# Side-chain swaps in a nanobody against a Myxococcota redoxin domain-containing protein

The target is a redoxin domain-containing protein from Myxococcota.

Target sequence: MGSSGKTSKFVATAALATALIPSPSLAVLKEGVTAPNARVEDADGRALQMKSLQGKPILIVYEDKDSAKQNQALKDDLSKLAKGDKYKSAIALAAIADVSSYNWWPAKGFVKDAIREESKKQKTTIYCDWDGGFRKAYSIKRGVSNVILIGRDGRVLFSAEGAVGADGRKRLVSLLGEQVNGG

Starting nanobody, numbered sequentially along the chain: QVQLVESGGGLVQTGDSLRLSCAASGRVSSFYAMGWFRQAPGKERELVAAIDLRDSSTYYADFAKGRFTISRDNAKNMLYLRMSSLKPEDTAVYYCAAITRLPSTPDHLFTLYWGQGTQVTVSS

Backbone model:
Amino acid sequence: MGSSGKTSKFVATAALATALIPSPSLAVLKEGVTAPNARVEDADGRALQMKSLQGKPILIVYEDKDSAKQNQALKDDLSKLAKGDKYKSAIALAAIADVSSYNWWPAKGFVKDAIREESKKQKTTIYCDWDGGFRKAYSIKRGVSNVILIGRDGRVLFSAEGAVGADGRKRLVSLLGEQVNGG
Amino acid sequence: QVQLVESGGGLVQTGDSLRLSCAASGRVSSFYAMGWFRQAPGKERELVAAIDLRDSSTYYADFAKGRFTISRDNAKNMLYLRMSSLKPEDTAVYYCAAITRLPSTPDHLFTLYWGQGTQVTVSS
């Protein structure tokens, strides 16, 4: 009596294995999940573990050289917030470059030099994803700018692929304010 | 604005030698490094050999050491890969790559250019 129904459920459970192959639309990091840890390096090879930034809201901007201008409107909006020291000191910024195509000798050395100089120019540390490990851990879509906000509790509050429209920029700024002021 | 065109591939026998050529055009004076990569069916593209154009120092993947030689003719803007003692496992599309500076960006930014590739097939 009970064995026949259980056998068909095991067949349905085996079908779940096909759901382990994410599509590009299912690869978007869902809001509300606990942010994964990942490791990136500055231009000098110094490691940053993302879990070391816990306790502050973390704003992640992940880009390659072709997508770096895609979210300029957002970066302009964020610069206005950063005019006061309150937001600068309360938010961890993780600016990350996809340099995985350059992870070979002698390309790596030239790219390290370029990232070092750009970090000085922008007065912020630009981190390098050399093996694509950050991209994979954070479900990053290649070829577009990716913007992720992690709250103080380590959960993803905002995740967007590509250019963030006006409504999205407004929402991100509101979330940042909540994390800085009320959190 | 940069073009890389590979040639010299073909069908050869195990133990044969083959020389690949890469003709570079465009802003070749801004090249910092060039390299040869290969991609076999179902595999990821992998570095074979590279040359730093500032000092002519070279690098070879372990499988290429002792069998392959990267060289450059600056006057002709040519990169070469001489392959000897070829094995069936060397069968792949071989790509030329170059790293250059972008003409209108900060001084230290680079661009990676690829050729279209040339097929090398080594029969047993």

All structures and effects described here are computed predictions of the binding interface, not measurements.

Mutant 1. The binder's CDR3 takes four swaps: proline 106 to threonine, histidine 108 to phenylalanine, leucine 109 to tyrosine and leucine 112 to phenylalanine. Pro106 and Leu109 graze target Lys121 and Ala114, respectively, His108 has no steady partner, and Leu112 rests on target Ser101 and Tyr102. There is reason to expect that these swaps weaken binding, so the starting design remains the current lead. Phe108 settles against target Ala97, Ala114 and Ile115, among others, and Tyr109 hydrogen-bonds to the backbone of target Glu63. However, the pose shifts and binder Ala50 leaves target Trp104. The added bulk may gain local contacts at the expense of the overall fit.

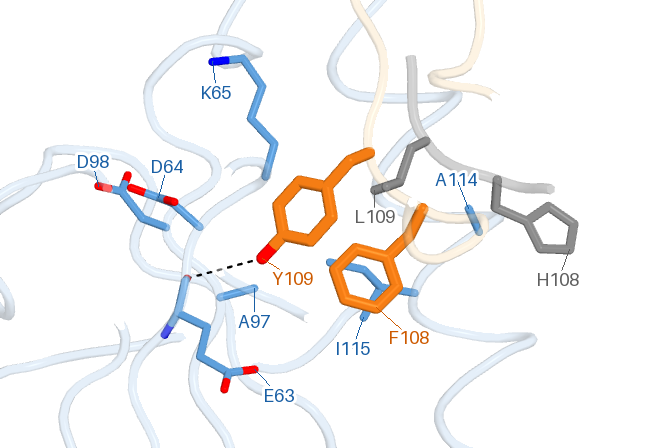
Leucine 109 to tyrosine and histidine 108 to phenylalanine near target Glu63, Lys65, Ala97 and Ile115, with the old binder laid onto the new pose, old side chains gray, new ones orange and target residues blue. These views use one predicted model apiece and draw its polar contacts as dashes; the description keeps to bonds found in a majority of the models.

Mutant 2. The swaps are alanine 50 to leucine in CDR2 and phenylalanine 110 to aspartate in CDR3. Ala50 sits against target Trp104 and Trp105, while the binder's Phe110 lies on a target helix at Phe110, Val111 and Ala114. Once the swaps are introduced, the predicted interaction weakens sharply. No reliable pose emerges, so new contacts cannot be assigned. Leucine may crowd the tryptophans, and aspartate would put a charge on a nonpolar patch; either could be responsible.

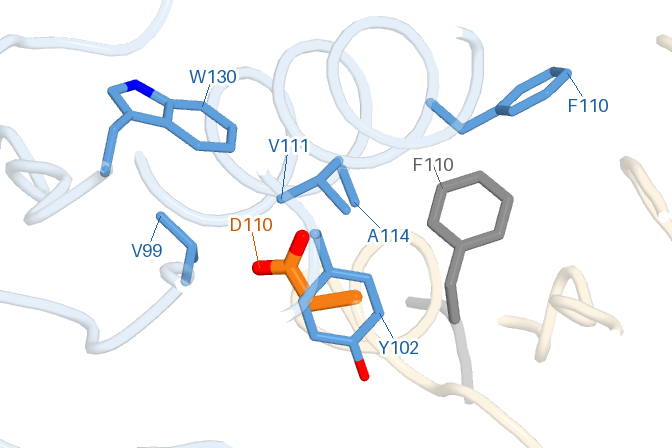
Phenylalanine 110 to aspartate, laid onto the earlier design's pose, near target Tyr102, Phe110, Val111 and Ala114.

Mutant 3. In CDR3, histidine 108 goes to valine and phenylalanine 110 to histidine. The former has no steady contact, and the latter covers the nonpolar helix patch. The pair lowers predicted affinity and is not kept. In a shifted pose, Val108 only brushes target Ala114. His110 forms hydrogen bonds with target Tyr102 and the backbone of target Phe110, but no longer packs against Val111 or Ala114. The new bonds probably fail to repay the lost hydrophobic cover.

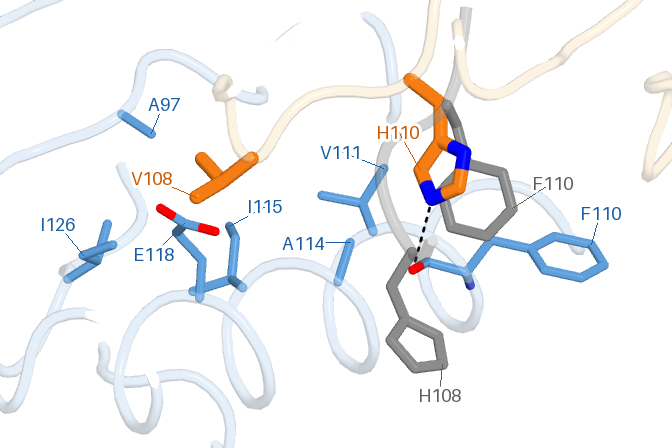
Phenylalanine 110 to histidine and histidine 108 to valine beside target Phe110, Val111, Ala114 and Ile115.

Mutant 4. CDR2 is changed by alanine 50 to glycine and threonine 58 to isoleucine. Ala50 contacts both target tryptophans, whereas Thr58 just reaches Trp105. What follows for modelled binding is severe impairment, with no dependable pose. Glycine removes the methyl group that meets the rings and loosens the backbone. Together with mutant 2, this suggests a close fit around alanine, although neither mutant tests position 50 alone.

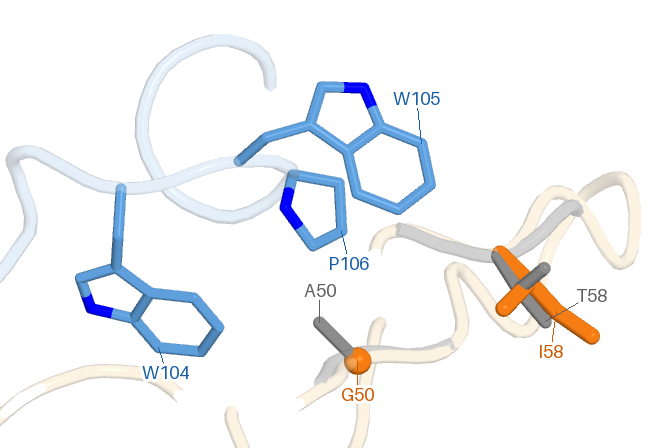
Alanine 50 to glycine and threonine 58 to isoleucine, laid onto the earlier design's pose, near target Trp104, Trp105 and Pro106.

Mutant 5. Threonine 58 goes to leucine in CDR2 and histidine 108 to serine in CDR3. Thr58 grazes target Trp105, and His108 has no settled partner. Against the target, this mutant is predicted to perform worse than the current lead. Leu58 and Ser108 make only glancing contact with target Trp105 and Glu118, respectively. The pose moves, taking binder Ala50 off target Trp104 and shifting binder Leu112 from Ser101 to Trp104. That rearrangement may matter, since the swapped residues' own contacts explain little.

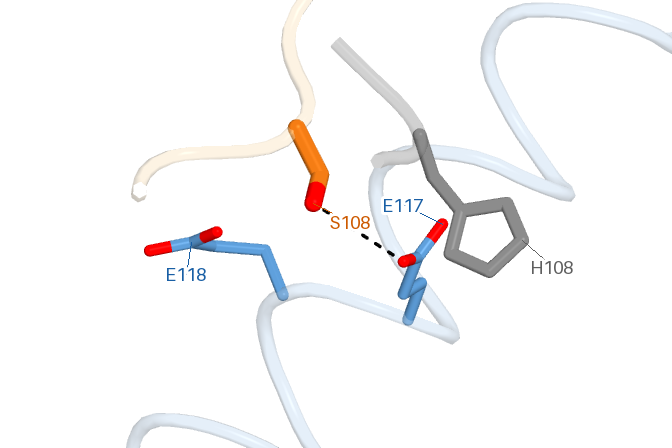
Histidine 108 to serine near target Glu117 and Glu118, with the old binder laid onto the new pose.

Mutant 6. The swaps are tyrosine 32 to glutamine in CDR1, arginine 54 to alanine and tyrosine 59 to tryptophan in CDR2, and leucine 112 to glycine in CDR3. Tyr32 and Arg54 lean on target Phe110, Tyr59 on Trp105, and Leu112 on Ser101 and Tyr102. Weaker binding is expected from this set, and the starting design stays. Gln32 and Trp59 keep their partners in a shifted pose, but Ala54 loses contact and Gly112 only skims target Lys65 and Tyr102. Shortening these side chains plausibly removes useful packing surface.

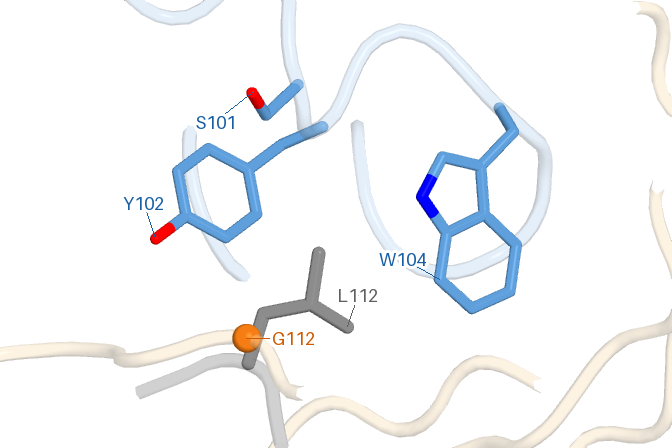
Leucine 112 to glycine beside target Ser101, Tyr102 and Trp104.

Mutant 7. CDR3 receives isoleucine 99 to leucine and proline 106 to asparagine. Ile99 touches target Ala107, and Pro106 grazes Lys121. With both in place, the modelled interaction strengthens greatly, and this mutant becomes the current lead. The pose shifts, and Leu99 reaches target Tyr102 and Phe110 as well as Ala107. Binder Phe110 gains a backbone hydrogen bond to target Tyr102, while Asn106 has no steady contact. Leucine branches farther from the backbone than isoleucine, which may suit the space between the rings. Removing proline may also let the loop settle.

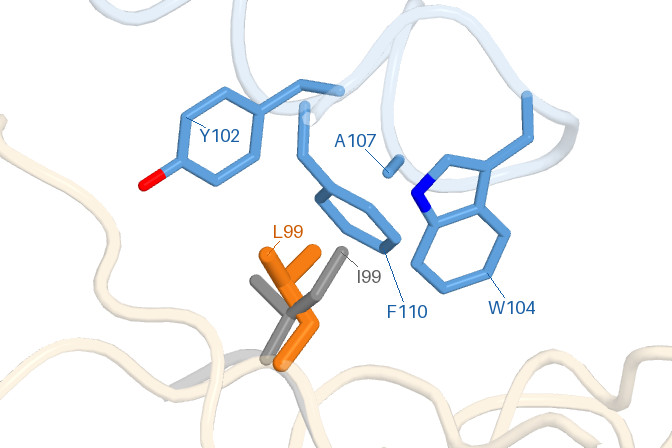
Isoleucine 99 to leucine among target Tyr102, Trp104, Ala107 and Phe110.

Mutant 8. Aspartate 52 goes to asparagine in CDR2 and leucine 109 to glycine in CDR3. Asp52 lies against target Trp105, Pro106 and Phe110, and Leu109 now rests on target Lys65. These swaps raise predicted affinity, and both are carried forward. Asn52 keeps the same neighbors, while Gly109 makes no steady contact. Binder His108 now packs against target Tyr102 and Val111, and binder Asp107 meets Lys65 as Thr111 stops packing against it. Removing a negative charge from nonpolar surroundings may help, as may the freedom glycine gives CDR3.

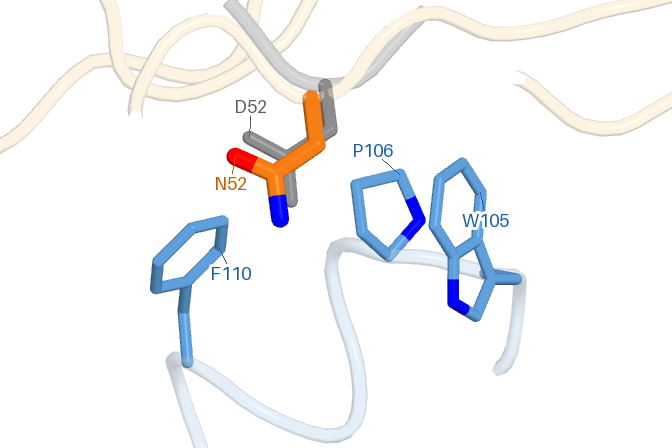
Aspartate 52 to asparagine against target Trp105, Pro106 and Phe110.

Mutant 9. The binder is changed by serine 57 to arginine in CDR2 and aspartate 107 to asparagine in CDR3. Ser57 contacts target Trp105, and Asp107 contacts Lys65. The computed result is essentially no net effect on binding, and neither swap is kept. Both positions retain their partners, and Asn107 adds a hydrogen bond to the backbone of target Asp64. The charge at 107 therefore seems dispensable, unless the two swaps offset each other.

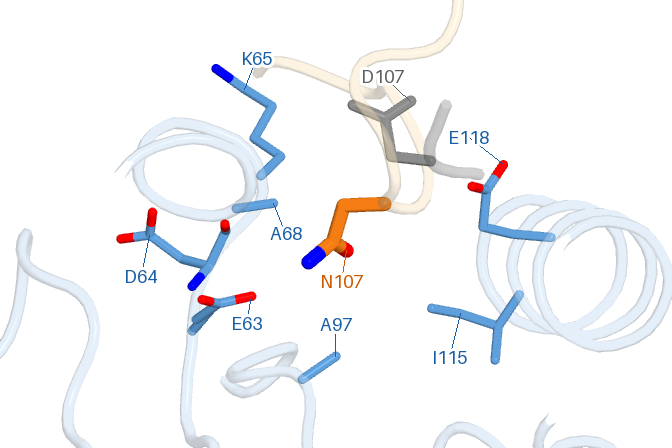
Aspartate 107 to asparagine near target Glu63, Asp64, Lys65 and Ala68.

Mutant 10. CDR3 takes asparagine 106 to glutamine, aspartate 107 to isoleucine, phenylalanine 110 to tyrosine and threonine 111 to aspartate. In the current lead, Asn106 touches target Lys69, Asp107 and Thr111 engage Lys65, and the binder's Phe110 covers the helix patch. This mutant is predicted to outperform the current lead and replaces it, with all four swaps retained. Gln106 hydrogen-bonds to target Gln72 and Lys75 and, through its backbone, to Gln122. Ile107 packs against target Glu63 to Lys65, Ala68, Ala97 and Ile115. Tyr110 preserves the old ring's contacts, and Asp111 forms a salt bridge with Lys65, although it sits near the like charge of target Asp66. Binder Ser104 also gains a hydrogen bond to target Glu118. Longer polar reach, nonpolar filling and charge pairing may all contribute.

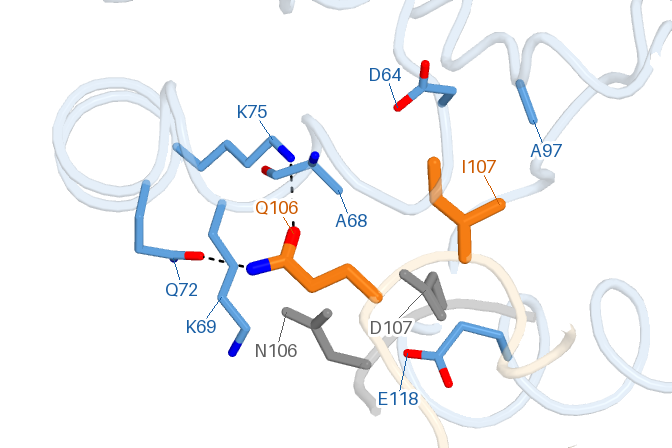
Aspartate 107 to isoleucine and asparagine 106 to glutamine near target Asp64, Ala68, Gln72, Lys75 and Ala97.

Mutant 11. The swaps are tyrosine 32 to asparagine in CDR1 and leucine 99 to alanine in CDR3. Both old residues touch target Phe110, and Leu99 also meets Tyr102 and Ala107. There is reason to expect weaker binding, so the current lead stands. Asn32 stays on target Phe110, and Ala99 touches it and Trp104 but loses Tyr102 and Ala107. As the pose shifts, binder Arg101 reaches target Phe110, Asn52 and Arg54 leave it, and the bond from binder Ser104 to Glu118 breaks. The smaller side chains probably underfill this aromatic region.

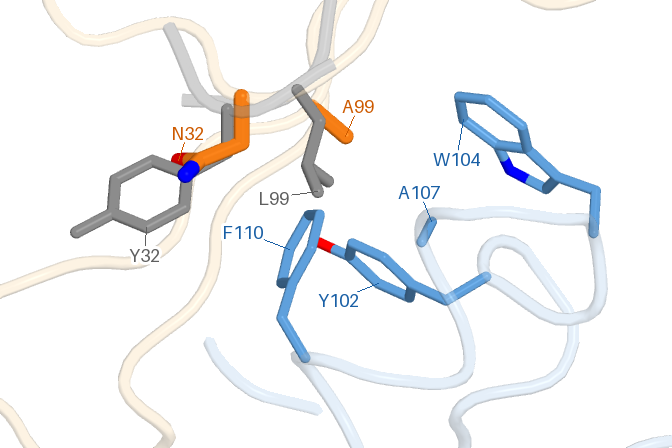
Leucine 99 to alanine and tyrosine 32 to asparagine near target Tyr102, Trp104, Ala107 and Phe110.

Mutant 12. In CDR3, glutamine 106 goes to histidine and tyrosine 110 to glutamine. Gln106 bonds to target Gln72, Lys75 and Gln122, while Tyr110 covers the helix patch and bonds through its backbone to target Tyr102. Once these swaps are made, the predicted interaction becomes much weaker. His106 loses its hydrogen bonds and only grazes target Lys65 and Glu118. Gln110 retains target Phe110 and Val111 but gives up Ala114 and the bond to Tyr102. Binder Ser104 and Ile107 lose contacts too, suggesting that the loop's anchors depend on one another.

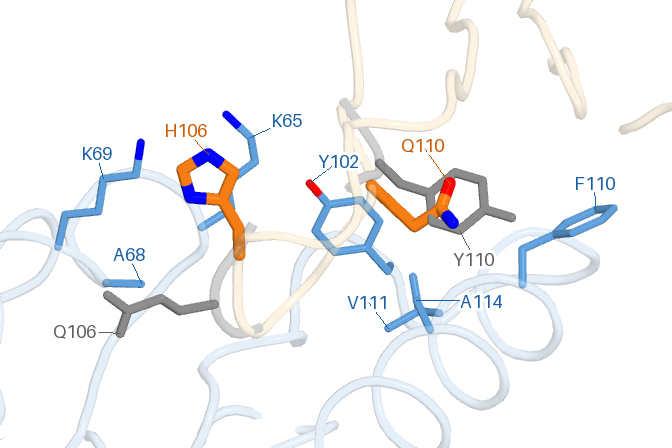
Tyrosine 110 to glutamine and glutamine 106 to histidine near target Lys65, Ala68, Tyr102, Phe110 and Val111.

Mutant 13. Tyrosine 59 to isoleucine in CDR2 accompanies serine 104 to glycine, isoleucine 107 to valine and tyrosine 110 to glutamine in CDR3. Tyr59 rests on target Trp105, Ser104 bonds to Glu118, Ile107 fills the site by Ala97 and Ile115, and Tyr110 lies on the helix patch. The set lowers predicted affinity substantially. Ile59 keeps its partner, but Gly104 and Val107 have no steady contacts, Gln110 barely reaches the target, and the unchanged Gln106 loses its hydrogen bonds. Much of CDR3 appears to let go. Glutamine 110 is a suspect shared with mutant 12, though it is never tested alone.

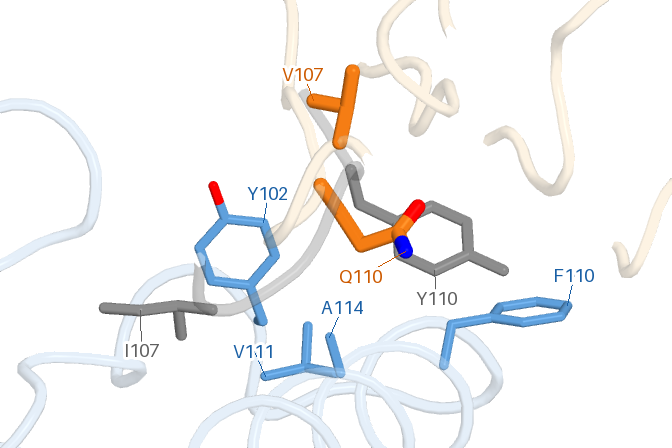
Isoleucine 107 to valine and tyrosine 110 to glutamine, with the old binder laid onto the new pose and target Tyr102, Phe110, Val111 and Ala114 drawn.

Mutant 14. The binder is changed by arginine 54 to tryptophan in CDR2 and threonine 105 to arginine in CDR3. Arg54 touches target Phe110, and Thr105 only brushes Lys65. A large impairment of binding is predicted. Trp54 keeps the contact with target Phe110, and Arg105 finds no steady partner. Its binder neighbors Ser104 and Gln106 lose their hydrogen bonds to target Glu118, Gln72 and Lys75. A long, positive side chain may unsettle the loop near the target's lysines, though the bulky tryptophan could also contribute.

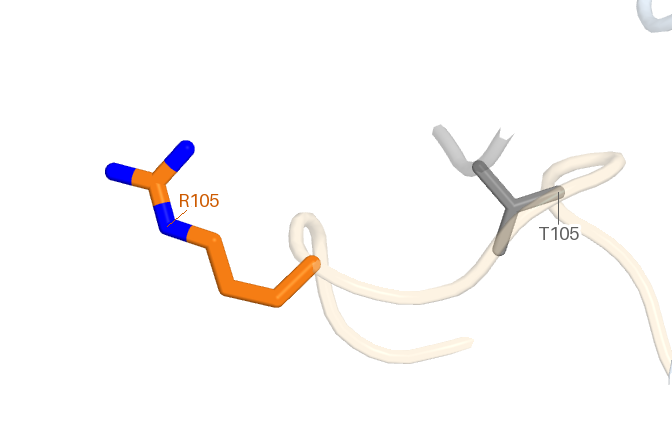
Threonine 105 to arginine, with the old binder laid onto the new pose and no target residue close enough to be drawn.

Mutant 15. The swaps are tyrosine 32 to methionine in CDR1 and asparagine 52 to lysine in CDR2. Tyr32 contacts target Phe110, and Asn52 contacts it along with Trp105 and Pro106. This mutant is expected to perform about on par with the current lead and is not adopted. Both new residues keep the same partners, although binder Arg54 leaves target Phe110. Methionine and the hydrocarbon stem of lysine can probably supply comparable packing, so position 52 need not be uncharged.

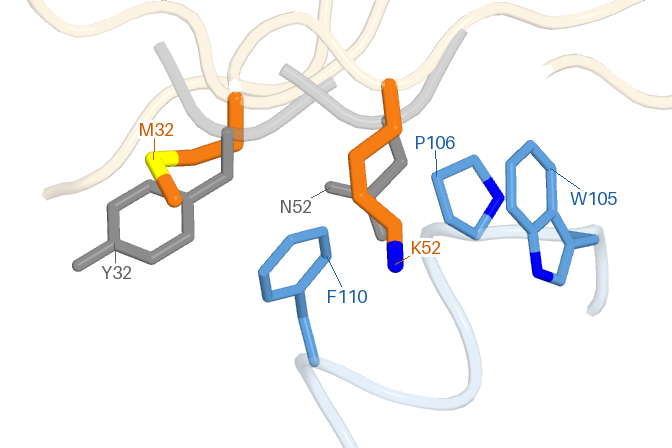
Asparagine 52 to lysine and tyrosine 32 to methionine beside target Trp105, Pro106 and Phe110.

The best design overall is mutant 10, which has a confidently modelled interface and is predicted to bind far better than the start. It differs from the starting nanobody at Asn52, Leu99, Gln106, Ile107, Gly109, Tyr110 and Asp111.

Final sequence: QVQLVESGGGLVQTGDSLRLSCAASGRVSSFYAMGWFRQAPGKERELVAAINLRDSSTYYADFAKGRFTISRDNAKNMLYLRMSSLKPEDTAVYYCAALTRLPSTQIHGYDLYWGQGTQVTVSS

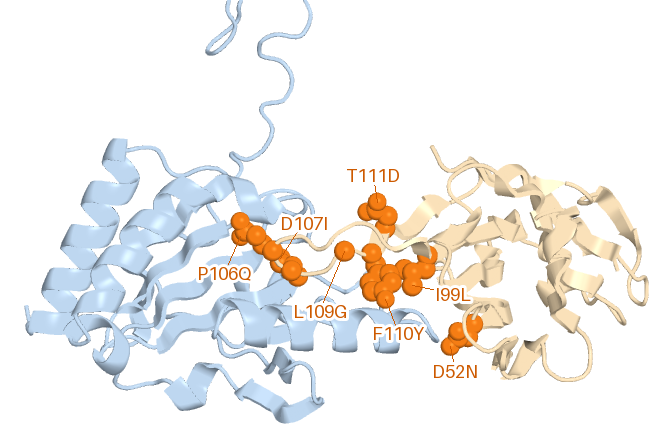
The whole final complex, with the target pale blue, the binder pale orange and the side chains that differ from the start as orange spheres.

The predictions favor a binder that fits closely around the target's exposed aromatic residues. Target Trp104 and Trp105 are best met by a small alanine at binder position 50, supported by framework Phe37 and Leu47 and by CDR2 Tyr59. Binder Leu99 spans target Tyr102, Ala107 and Phe110, and phenylalanine or tyrosine at binder position 110 covers the nonpolar helix patch. Positions 32 and 52 appear to tolerate some variety if their packing survives.

In the rest of CDR3, the predictions favor Ser104 and Gln106 for hydrogen bonds to the target's helices, Ile107 for the site by target Ala97 and Ile115, and Asp111 opposite target Lys65, with His108 retained and a flexible Gly109. Because the swaps come in groups, these preferences remain inferences. The models argue against resizing Ala50, placing aspartate, histidine or glutamine at binder position 110, trimming Leu99, Ile107 or Leu112, and introducing arginine at 105. They also caution against bulk that adds local contacts while displacing the binder from its established ones.